Scientist: The target is a DUF4248 domain-containing protein from Porphyromonadaceae: MRTMKTPTQASCEVPPLEFRAYAVKELATLYFPHCEPGYAGRCLRRLIRRDPELLRQLQERGYRTRAHYLPPVAVQVLLEHLGTPQDFYEILRKS

The starting nanobody, numbered sequentially along its chain, is: EVQLQASGGGLVQAGGSLRLSCAASRSSTSILAWGWYRQAPGKQRELVASIMLIEGANYPDSVKGRFAISRDNAENTVYLQMNSLKPEDTAVYYCNTRAGKAKEFWGQGTQVTVSS

In silico complex, binder last:
């Protein structure tokens, strides 16, 4: 059962974020995996609004209020501020 | 790396009030949660207030209605308003942050002493 089609024998790793544009909903579901995508998107936008430095840096890289997509350089800014989705989930769970 | 500077402690009579402040240095990561903890001699450290960037405040029953946590994101500062203080609130109070990339930082603590 677990022999020939088994993925790599290493532990399951969450792939890192890719250097590409992401839909805000797509990225939000990675950071809020237990939420419906629409709600996750609203949570991510709220988080950005409440962190003035993050908002400023995202805007410098092409993020606009109500944007549906984040350009690749903006995704990297989000990664720098929040860490990976797994790191972020651990902070929320423990808080 | 975030450095936390807590202040505002002191001696106060029972029934009085104090306001603690905790200022954080700037960092390349977002501060996602703030907490105030206290530790009295011979007791374990306990949470007395927390607030998340995208969620509201939380309090244990022992301080609910008497303590209020608030934050000023522009000043990178968190506050603890402590009202109706009791001798049982006497402790060293510590502020704490949880930041992006799973980083956690603690302040040095500030003594609060409530006399009867």
């Amino acid at each position: 059962m677990r022999t020939m089609k088994t993925p790599t024998q290493a532990s399951c790793e969450v792939p890192p974020l890719e250097f590409r544009a992401y839909a805000v909903k797509e990225l939000a579901t990675l950071y809020f995996p237990h939420c419906e995508p629409g709600y996750a998107g609203r949570c991510l936008r709220r988080l950005i609004r409440r962190d003035p430095e993050l908002l400023r840096q995202l805007q410098e890289r092409g993020y606009r209020t109500r944007a549906h997509y984040l350009p690749p350089v903006a995704v990297q800014v989000l990664l720098e501020h929040l860490g990976t989705p797994q790191d972020f989930y651990e902070i929320l769970r423990k808080s | 790396e975030v450095q936390l500077q807590a202040s505002g402690g002191g001696l106060v009579q029972a029934g009085g009030s104090l306001r603690l402040s905790c200022a954080a240095s700037r960092s390349s990561t977002s501060i996602l949660a703030w907490g105030w903890y206290r530790q009295a001699p011979g007791k374990q450290r306990e949470l007395v207030a927390s607030i998340m960037l995208i969620e509201g405040a939380n309090y244990p029953d022992s301080v609910k209605g008497r303590f209020a946590i608030s934050r000023d994101n522009a000043e990178n500062t968190v506050y603890l308003q402590m009202n109706s203080l009791k001798p049982e609130d006497t402790a060293v109070y510590y502020c704490n942050t949880r930041a992006g990339k799973a980083k956690e930082f603690w302040g040095q603590g500030t003594q609060v002493t409530v006399s009867s």

Colleague: All structures and binding effects here are computed rather than measured.

Scientist: Does changing the binder's Leu53 to Gly and Lys101 to Val strengthen its hold on the target?

Colleague: No, predicted binding gets far weaker, with no reliable pose. Leu53 in CDR2 lies against the target's Leu47 and Arg50, while Lys101 in CDR3 forms a salt bridge with the target's Glu80. Glycine removes the hydrophobic side chain and valine the charge, so either could be responsible.

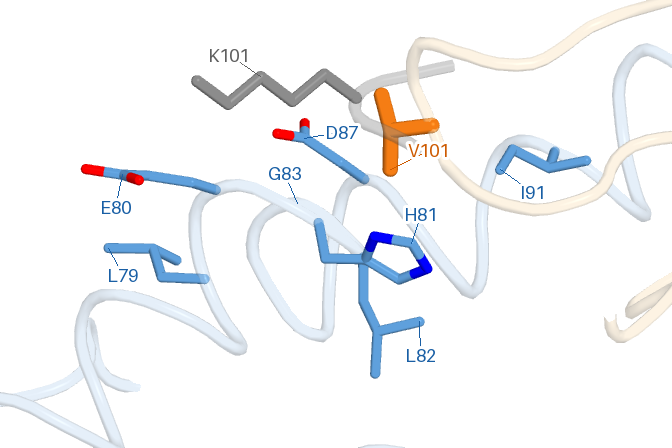
Lys101 to Val near the target's Glu80 and Leu82, with the old side chain gray, the new one orange and target residues blue. Dashes in these pictures mark polar contacts in a single prediction; some don't hold up in repeat predictions, and the text doesn't count them.

Scientist: Quick check on Ser28 to Arg, Ser30 to Pro, Leu53 to Phe and Gly100 to Lys: gain, loss or wash?

Colleague: A large predicted loss, and the placement becomes uncertain. Ser30 in CDR1 hydrogen-bonds to the target's Asp51 and His81, including a backbone bond with His81. Proline has neither a hydroxyl nor a backbone NH, making it one suspect among four.

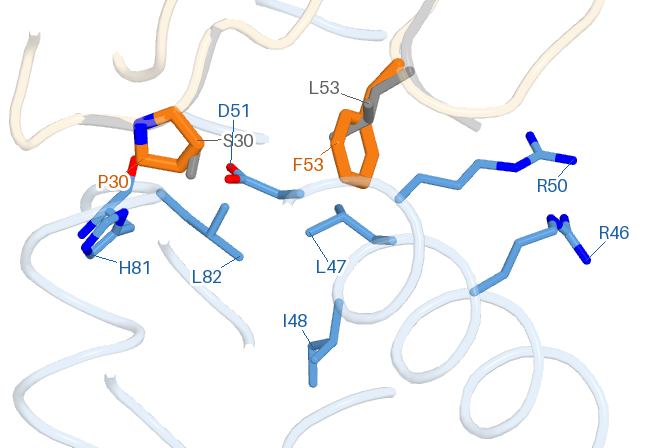
Leu53 to Phe and Ser30 to Pro, laid onto the earlier pose near the target's Leu47, Arg50, Asp51 and His81.

Scientist: I'll venture that Ser28 to Asp, Ala33 to Gly, Leu53 to Phe and Arg98 to Lys would impair recognition. True?

Colleague: True, predicted recognition suffers. Phe53 keeps the target's Leu47 and reaches its Phe32 and Phe88, but the binder's Ile54 loses its contacts with Phe32 and Leu47. The larger ring may displace its neighbor. Asp28 also brings a negative charge near the target's Glu80.

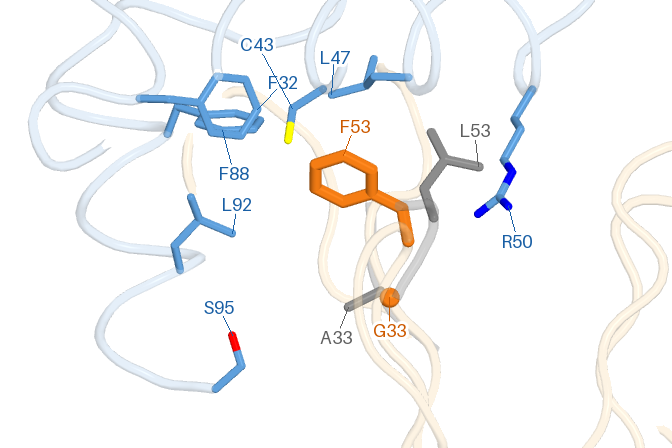
Leu53 to Phe and Ala33 to Gly, with the target's Phe32, Leu47, Phe88 and Ser95.

Scientist: True or false: Ser30 to Ala with Leu53 to Val would outperform the current lead.

Colleague: False, it is predicted to do far worse, without a dependable pose. Alanine lacks the hydroxyl that Ser30 offers the target's Asp51, and valine has less reach toward its Leu47. Their effects can't be separated.

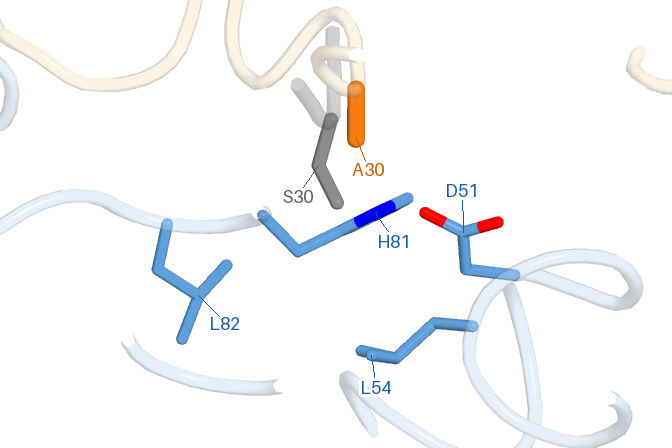
Ser30 to Ala beside the target's Asp51 and His81.

Scientist: Does binding get worse or better with Leu53 to Ile and Gly100 to Leu?

Colleague: Much worse, in the prediction, and no clear arrangement emerges. Isoleucine keeps leucine's size and hydrophobicity. Gly100 only grazes the target's His81, Leu82, Gly83 and Ile91, so a bulky replacement might crowd them or distort CDR3.

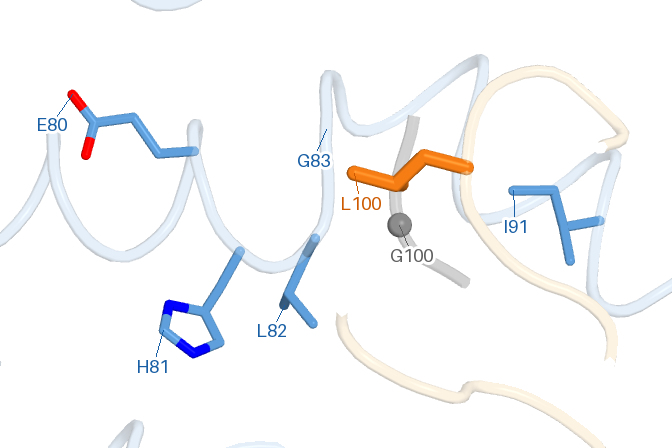
Gly100 to Leu near the target's His81, Leu82, Gly83 and Ile91.

Scientist: Do Leu32 to Lys, Leu53 to Ser, Ile54 to Phe and Ala102 to Thr tighten the grip?

Colleague: No, the modelled grip is far weaker and the pose unresolved. The binder's Leu32 rests against the target's Phe88 and Ile91, an oily surface that should suit lysine poorly. Serine also removes hydrophobic bulk at binder position 53.

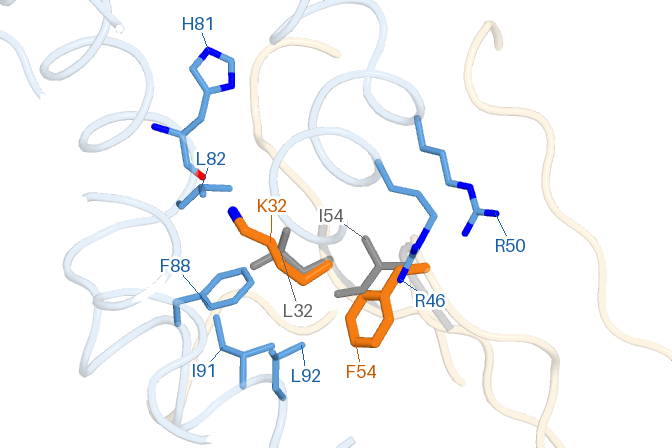
Ile54 to Phe and Leu32 to Lys, laid onto the earlier pose near the target's Arg46, Phe88 and Ile91.

Scientist: Ser28 to Gly and Ser30 to Thr: gain, loss or wash?

Colleague: A predicted gain, so this becomes the current lead. Thr30 keeps the hydrogen bond to the target's Asp51 and the backbone bond with His81. It gives up the other His81 bond but nestles against Asp51 and Leu82, plausibly helped by its extra methyl. Gly28, like the serine, makes little contact. The binder's Lys101 loses its salt bridge, so that pairing looks dispensable.

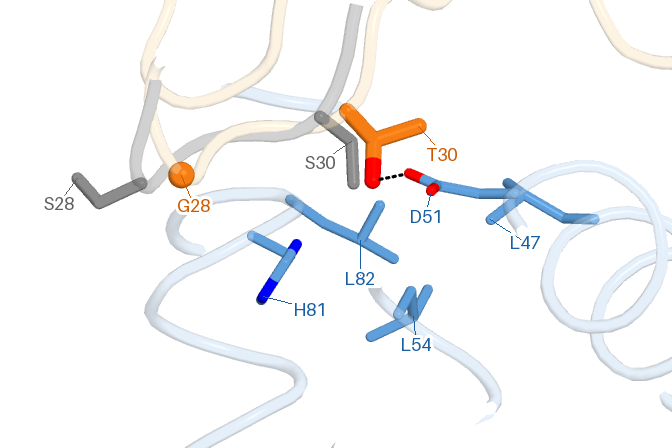
Ser30 to Thr and Ser28 to Gly, with the target's Asp51, His81 and Leu82.

Scientist: Suppose I say Thr29 to Arg, Met52 to Phe, Leu53 to Ile and Lys101 to Gly would impair recognition. True?

Colleague: Not true; predicted recognition improves, and all four carry forward. Gly101 retains the backbone bond with the target's Leu82, which needs no side chain. Phe52 touches the target's Ser95 but loses methionine's Leu92 contact, and Arg29 stays peripheral. Ile53 preserves leucine's contacts, pointing to Gly100 to Leu as the likelier problem earlier. No single edit can take the credit.

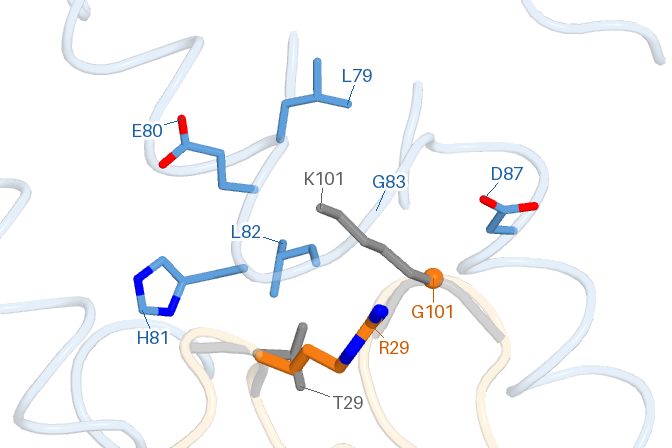
Lys101 to Gly and Thr29 to Arg near the target's Glu80, His81 and Leu82.

Scientist: True or false: Gly28 to Asn, Ile54 to Asp, Gly101 to Leu and Ala102 to Lys would beat the current lead.

Colleague: False, the variant is predicted to fall far behind, with no trustworthy pose. Ile54 sits among the target's Phe32, Cys43, Arg46 and Leu47. Burying aspartate in that largely nonpolar patch is probably costly, though replacing two glycines could also strain the loops.

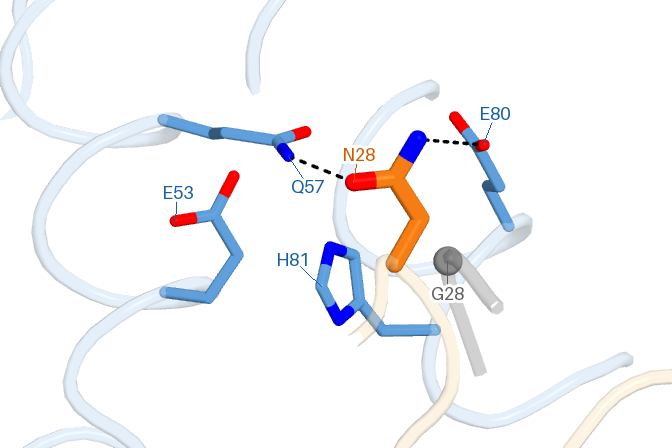
Gly28 to Asn near the target's Glu80 and His81.

Scientist: Is binding worse or better with Gly28 to Thr, Arg29 to Phe, Gly56 to Asn and Ala102 to Gly?

Colleague: Far worse, by the prediction. Gly102 loses alanine's close contact with the target's Asp87. However, Thr28 keeps a backbone bond to the target's His81, Phe29 remains marginal and Asn56 finds no steady partner. The contacts don't explain so large a drop.

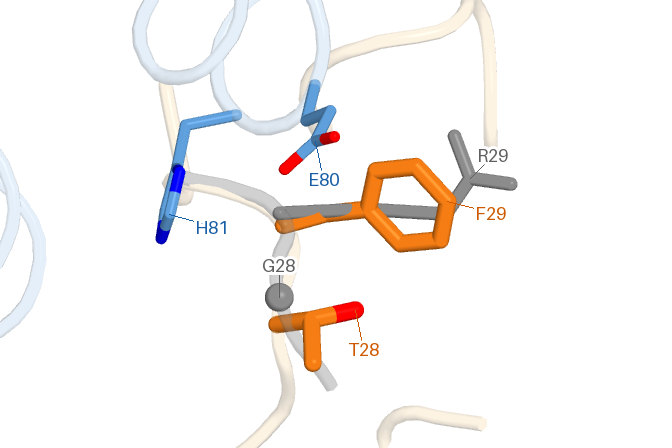
Gly28 to Thr and Arg29 to Phe beside the target's Glu80 and His81.

Scientist: Do Ala33 to Leu and Arg98 to Trp strengthen the hold?

Colleague: Yes, predicted binding strengthens, and both join the current lead. Ala33 hardly reaches the target's Ser95, whereas leucine lies against Lys94 and Ser95. Trp98 covers the target's Ile91 and Lys94, as arginine does, but offers a broad ring and removes a positive charge near that lysine. Either edit could help.

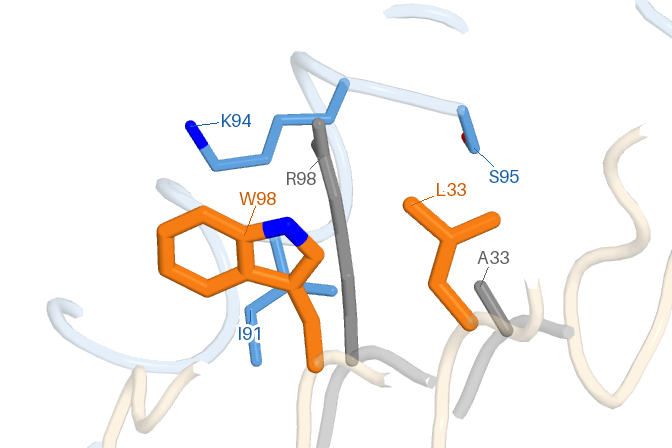
Arg98 to Trp and Ala33 to Leu, with the target's Ile91, Lys94 and Ser95.

Scientist: Gain, loss or wash for Leu32 to Pro, Leu33 to Ile, Phe52 to Tyr and Ile53 to Gly?

Colleague: A large predicted loss, with the docking left uncertain. Glycine again strips the side chain facing the target's Leu47, and proline may bend CDR1. Phe52 now meets the target's Phe88, Leu92 and Ser95, where an added hydroxyl might fit poorly.

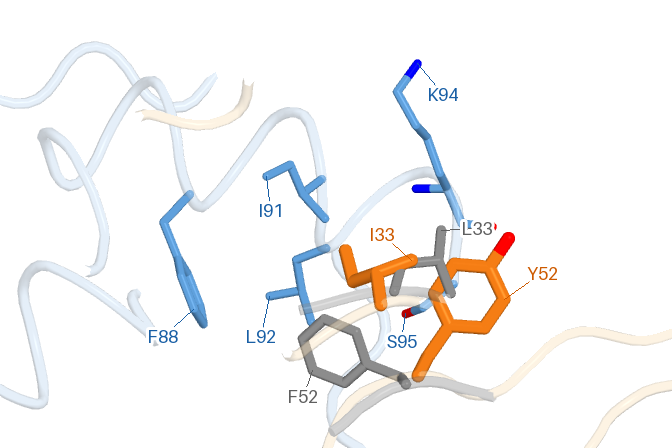
Phe52 to Tyr and Leu33 to Ile, laid onto the earlier pose near the target's Phe88, Leu92, Lys94 and Ser95.

Scientist: My claim is that Gly28 to Asn, Leu33 to Trp, Glu55 to Met and Trp98 to Asp would impair recognition. True?

Colleague: True, severely so in the prediction, which finds no convincing pose. Aspartate cannot cover the target's Ile91 as Trp98 does, and tryptophan may be too large at binder position 33. Glu55 touches the target's Met4, but methionine's effect there is unknown.

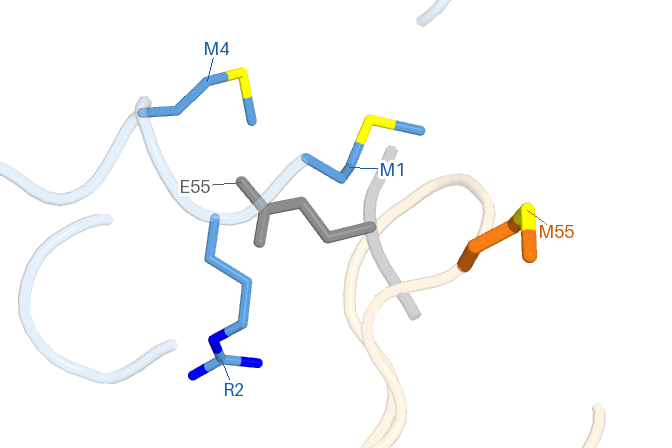
Glu55 to Met, laid onto the earlier pose near the target's Arg2 and Met4.

Scientist: True or false: Leu33 to Val, Ile54 to Val, Asn58 to Ser and Gly101 to Asp would outperform the current lead.

Colleague: False, it is expected to bind more weakly. Val33 loses the target's Lys94, and Val54 loses side-chain contact with its Cys43 and Arg46. Asp101 keeps the backbone bond to the target's Leu82 but sits near the like-charged Asp87. Reduced coverage and repulsion may both contribute.

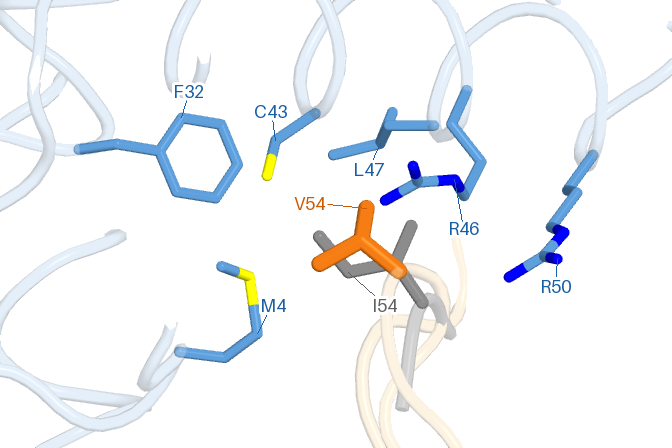
Ile54 to Val among the target's Phe32, Cys43, Arg46 and Leu47.

Scientist: Does binding get worse or better with Leu32 to Asn, Phe52 to Lys, Ile54 to Glu and Ala102 to Arg?

Colleague: It is predicted to get much worse, with no settled pose. Three hydrophobic binder residues turn polar or charged opposite the target's Phe32, Leu47, Phe88, Ile91 and Leu92. Those side chains would probably shed water without finding enough polar partners.

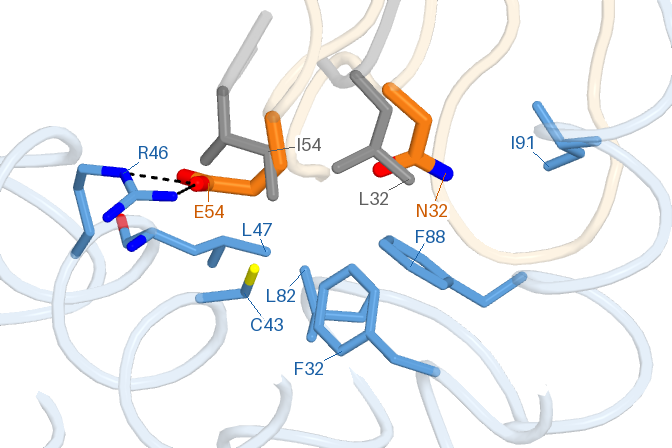
Ile54 to Glu and Leu32 to Asn, with the target's Phe32, Leu47, Phe88 and Ile91.

Scientist: Do Trp98 to Phe and Ala102 to Asn strengthen the hold?

Colleague: No, predicted binding stays roughly level, so neither is kept. Phe98 still covers the target's Ile91 and Lys94, suggesting a smaller ring can serve. Asn102 keeps the target's Asp87 and adds an Ile91 contact and a hydrogen bond to Lys94, without net benefit.

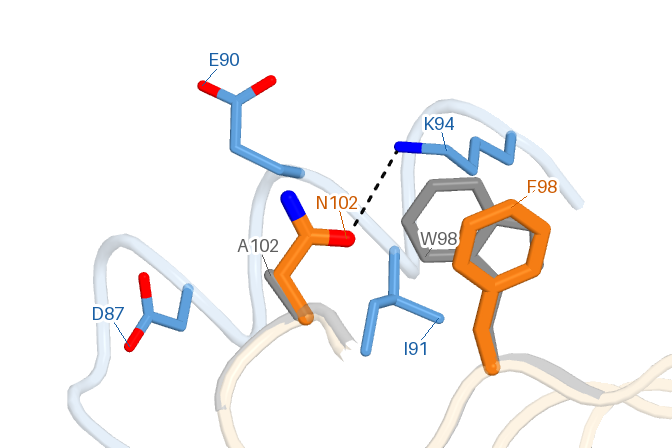
Ala102 to Asn and Trp98 to Phe near the target's Asp87, Ile91 and Lys94.

Scientist: And Leu32 to Ile with Ile54 to Thr: gain, loss or wash?

Colleague: A predicted wash, leaving the current lead unchanged. Ile32 loses the target's Leu47 but keeps Phe88 and Ile91. Thr54 still touches the target's Phe32, Cys43 and Leu47 and keeps a backbone bond to Arg46, so that patch seems to tolerate a small, uncharged polar residue.

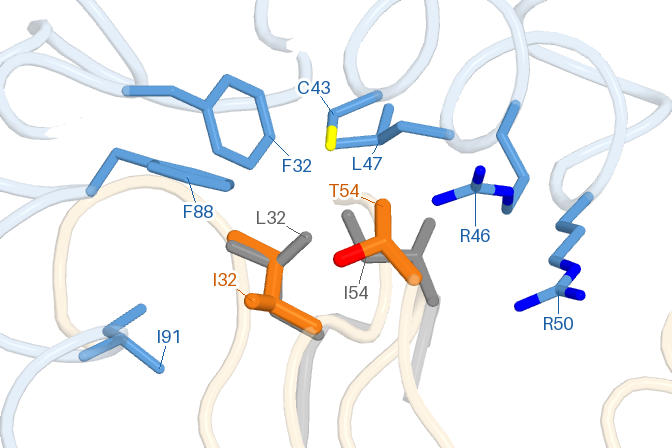
Ile54 to Thr and Leu32 to Ile, with the target's Phe32, Cys43, Leu47, Phe88 and Ile91.

Scientist: Which design is best overall?

Colleague: The one carrying Ser28 to Gly, Thr29 to Arg, Ser30 to Thr, Ala33 to Leu, Met52 to Phe, Leu53 to Ile, Arg98 to Trp and Lys101 to Gly. It has a confidently modelled interface and is predicted to bind far better than the start: EVQLQASGGGLVQAGGSLRLSCAASRSGRTILLWGWYRQAPGKQRELVASIFIIEGANYPDSVKGRFAISRDNAENTVYLQMNSLKPEDTAVYYCNTWAGGAKEFWGQGTQVTVSS

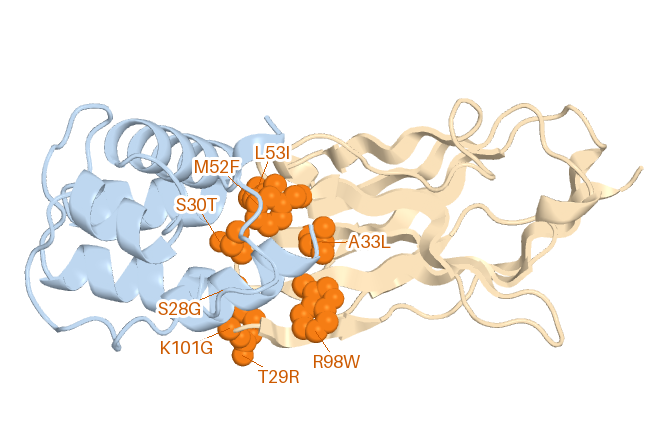
The final complex, with the target pale blue, the binder pale orange and side chains that differ from the start as orange spheres.

Scientist: So what does this target want from a binder?

Colleague: The predictions favor hydrophobic coverage held in place by hydrogen bonds. The binder's Leu32, Phe52, Ile53 and Ile54 cover the target's Phe32, Leu47, Phe88, Ile91 and Leu92. Leucine at binder position 33 and an aromatic ring at 98 extend that coverage to the target's Lys94.

At binder position 30, they favor a small hydroxyl-bearing residue, with threonine in the best design, facing the target's Asp51. Backbone bonds join the binder's Gly28 and Thr30 to the target's His81, Gly101 to Leu82, Ile53 to Arg50 and Ile54 to Arg46.

They disfavor charges at binder positions 32, 52 and 54, shrinking 53, enlarging Gly100, and acidic residues near the target's Glu80 or Asp87. Since every trial combines edits, each of these preferences is an inference.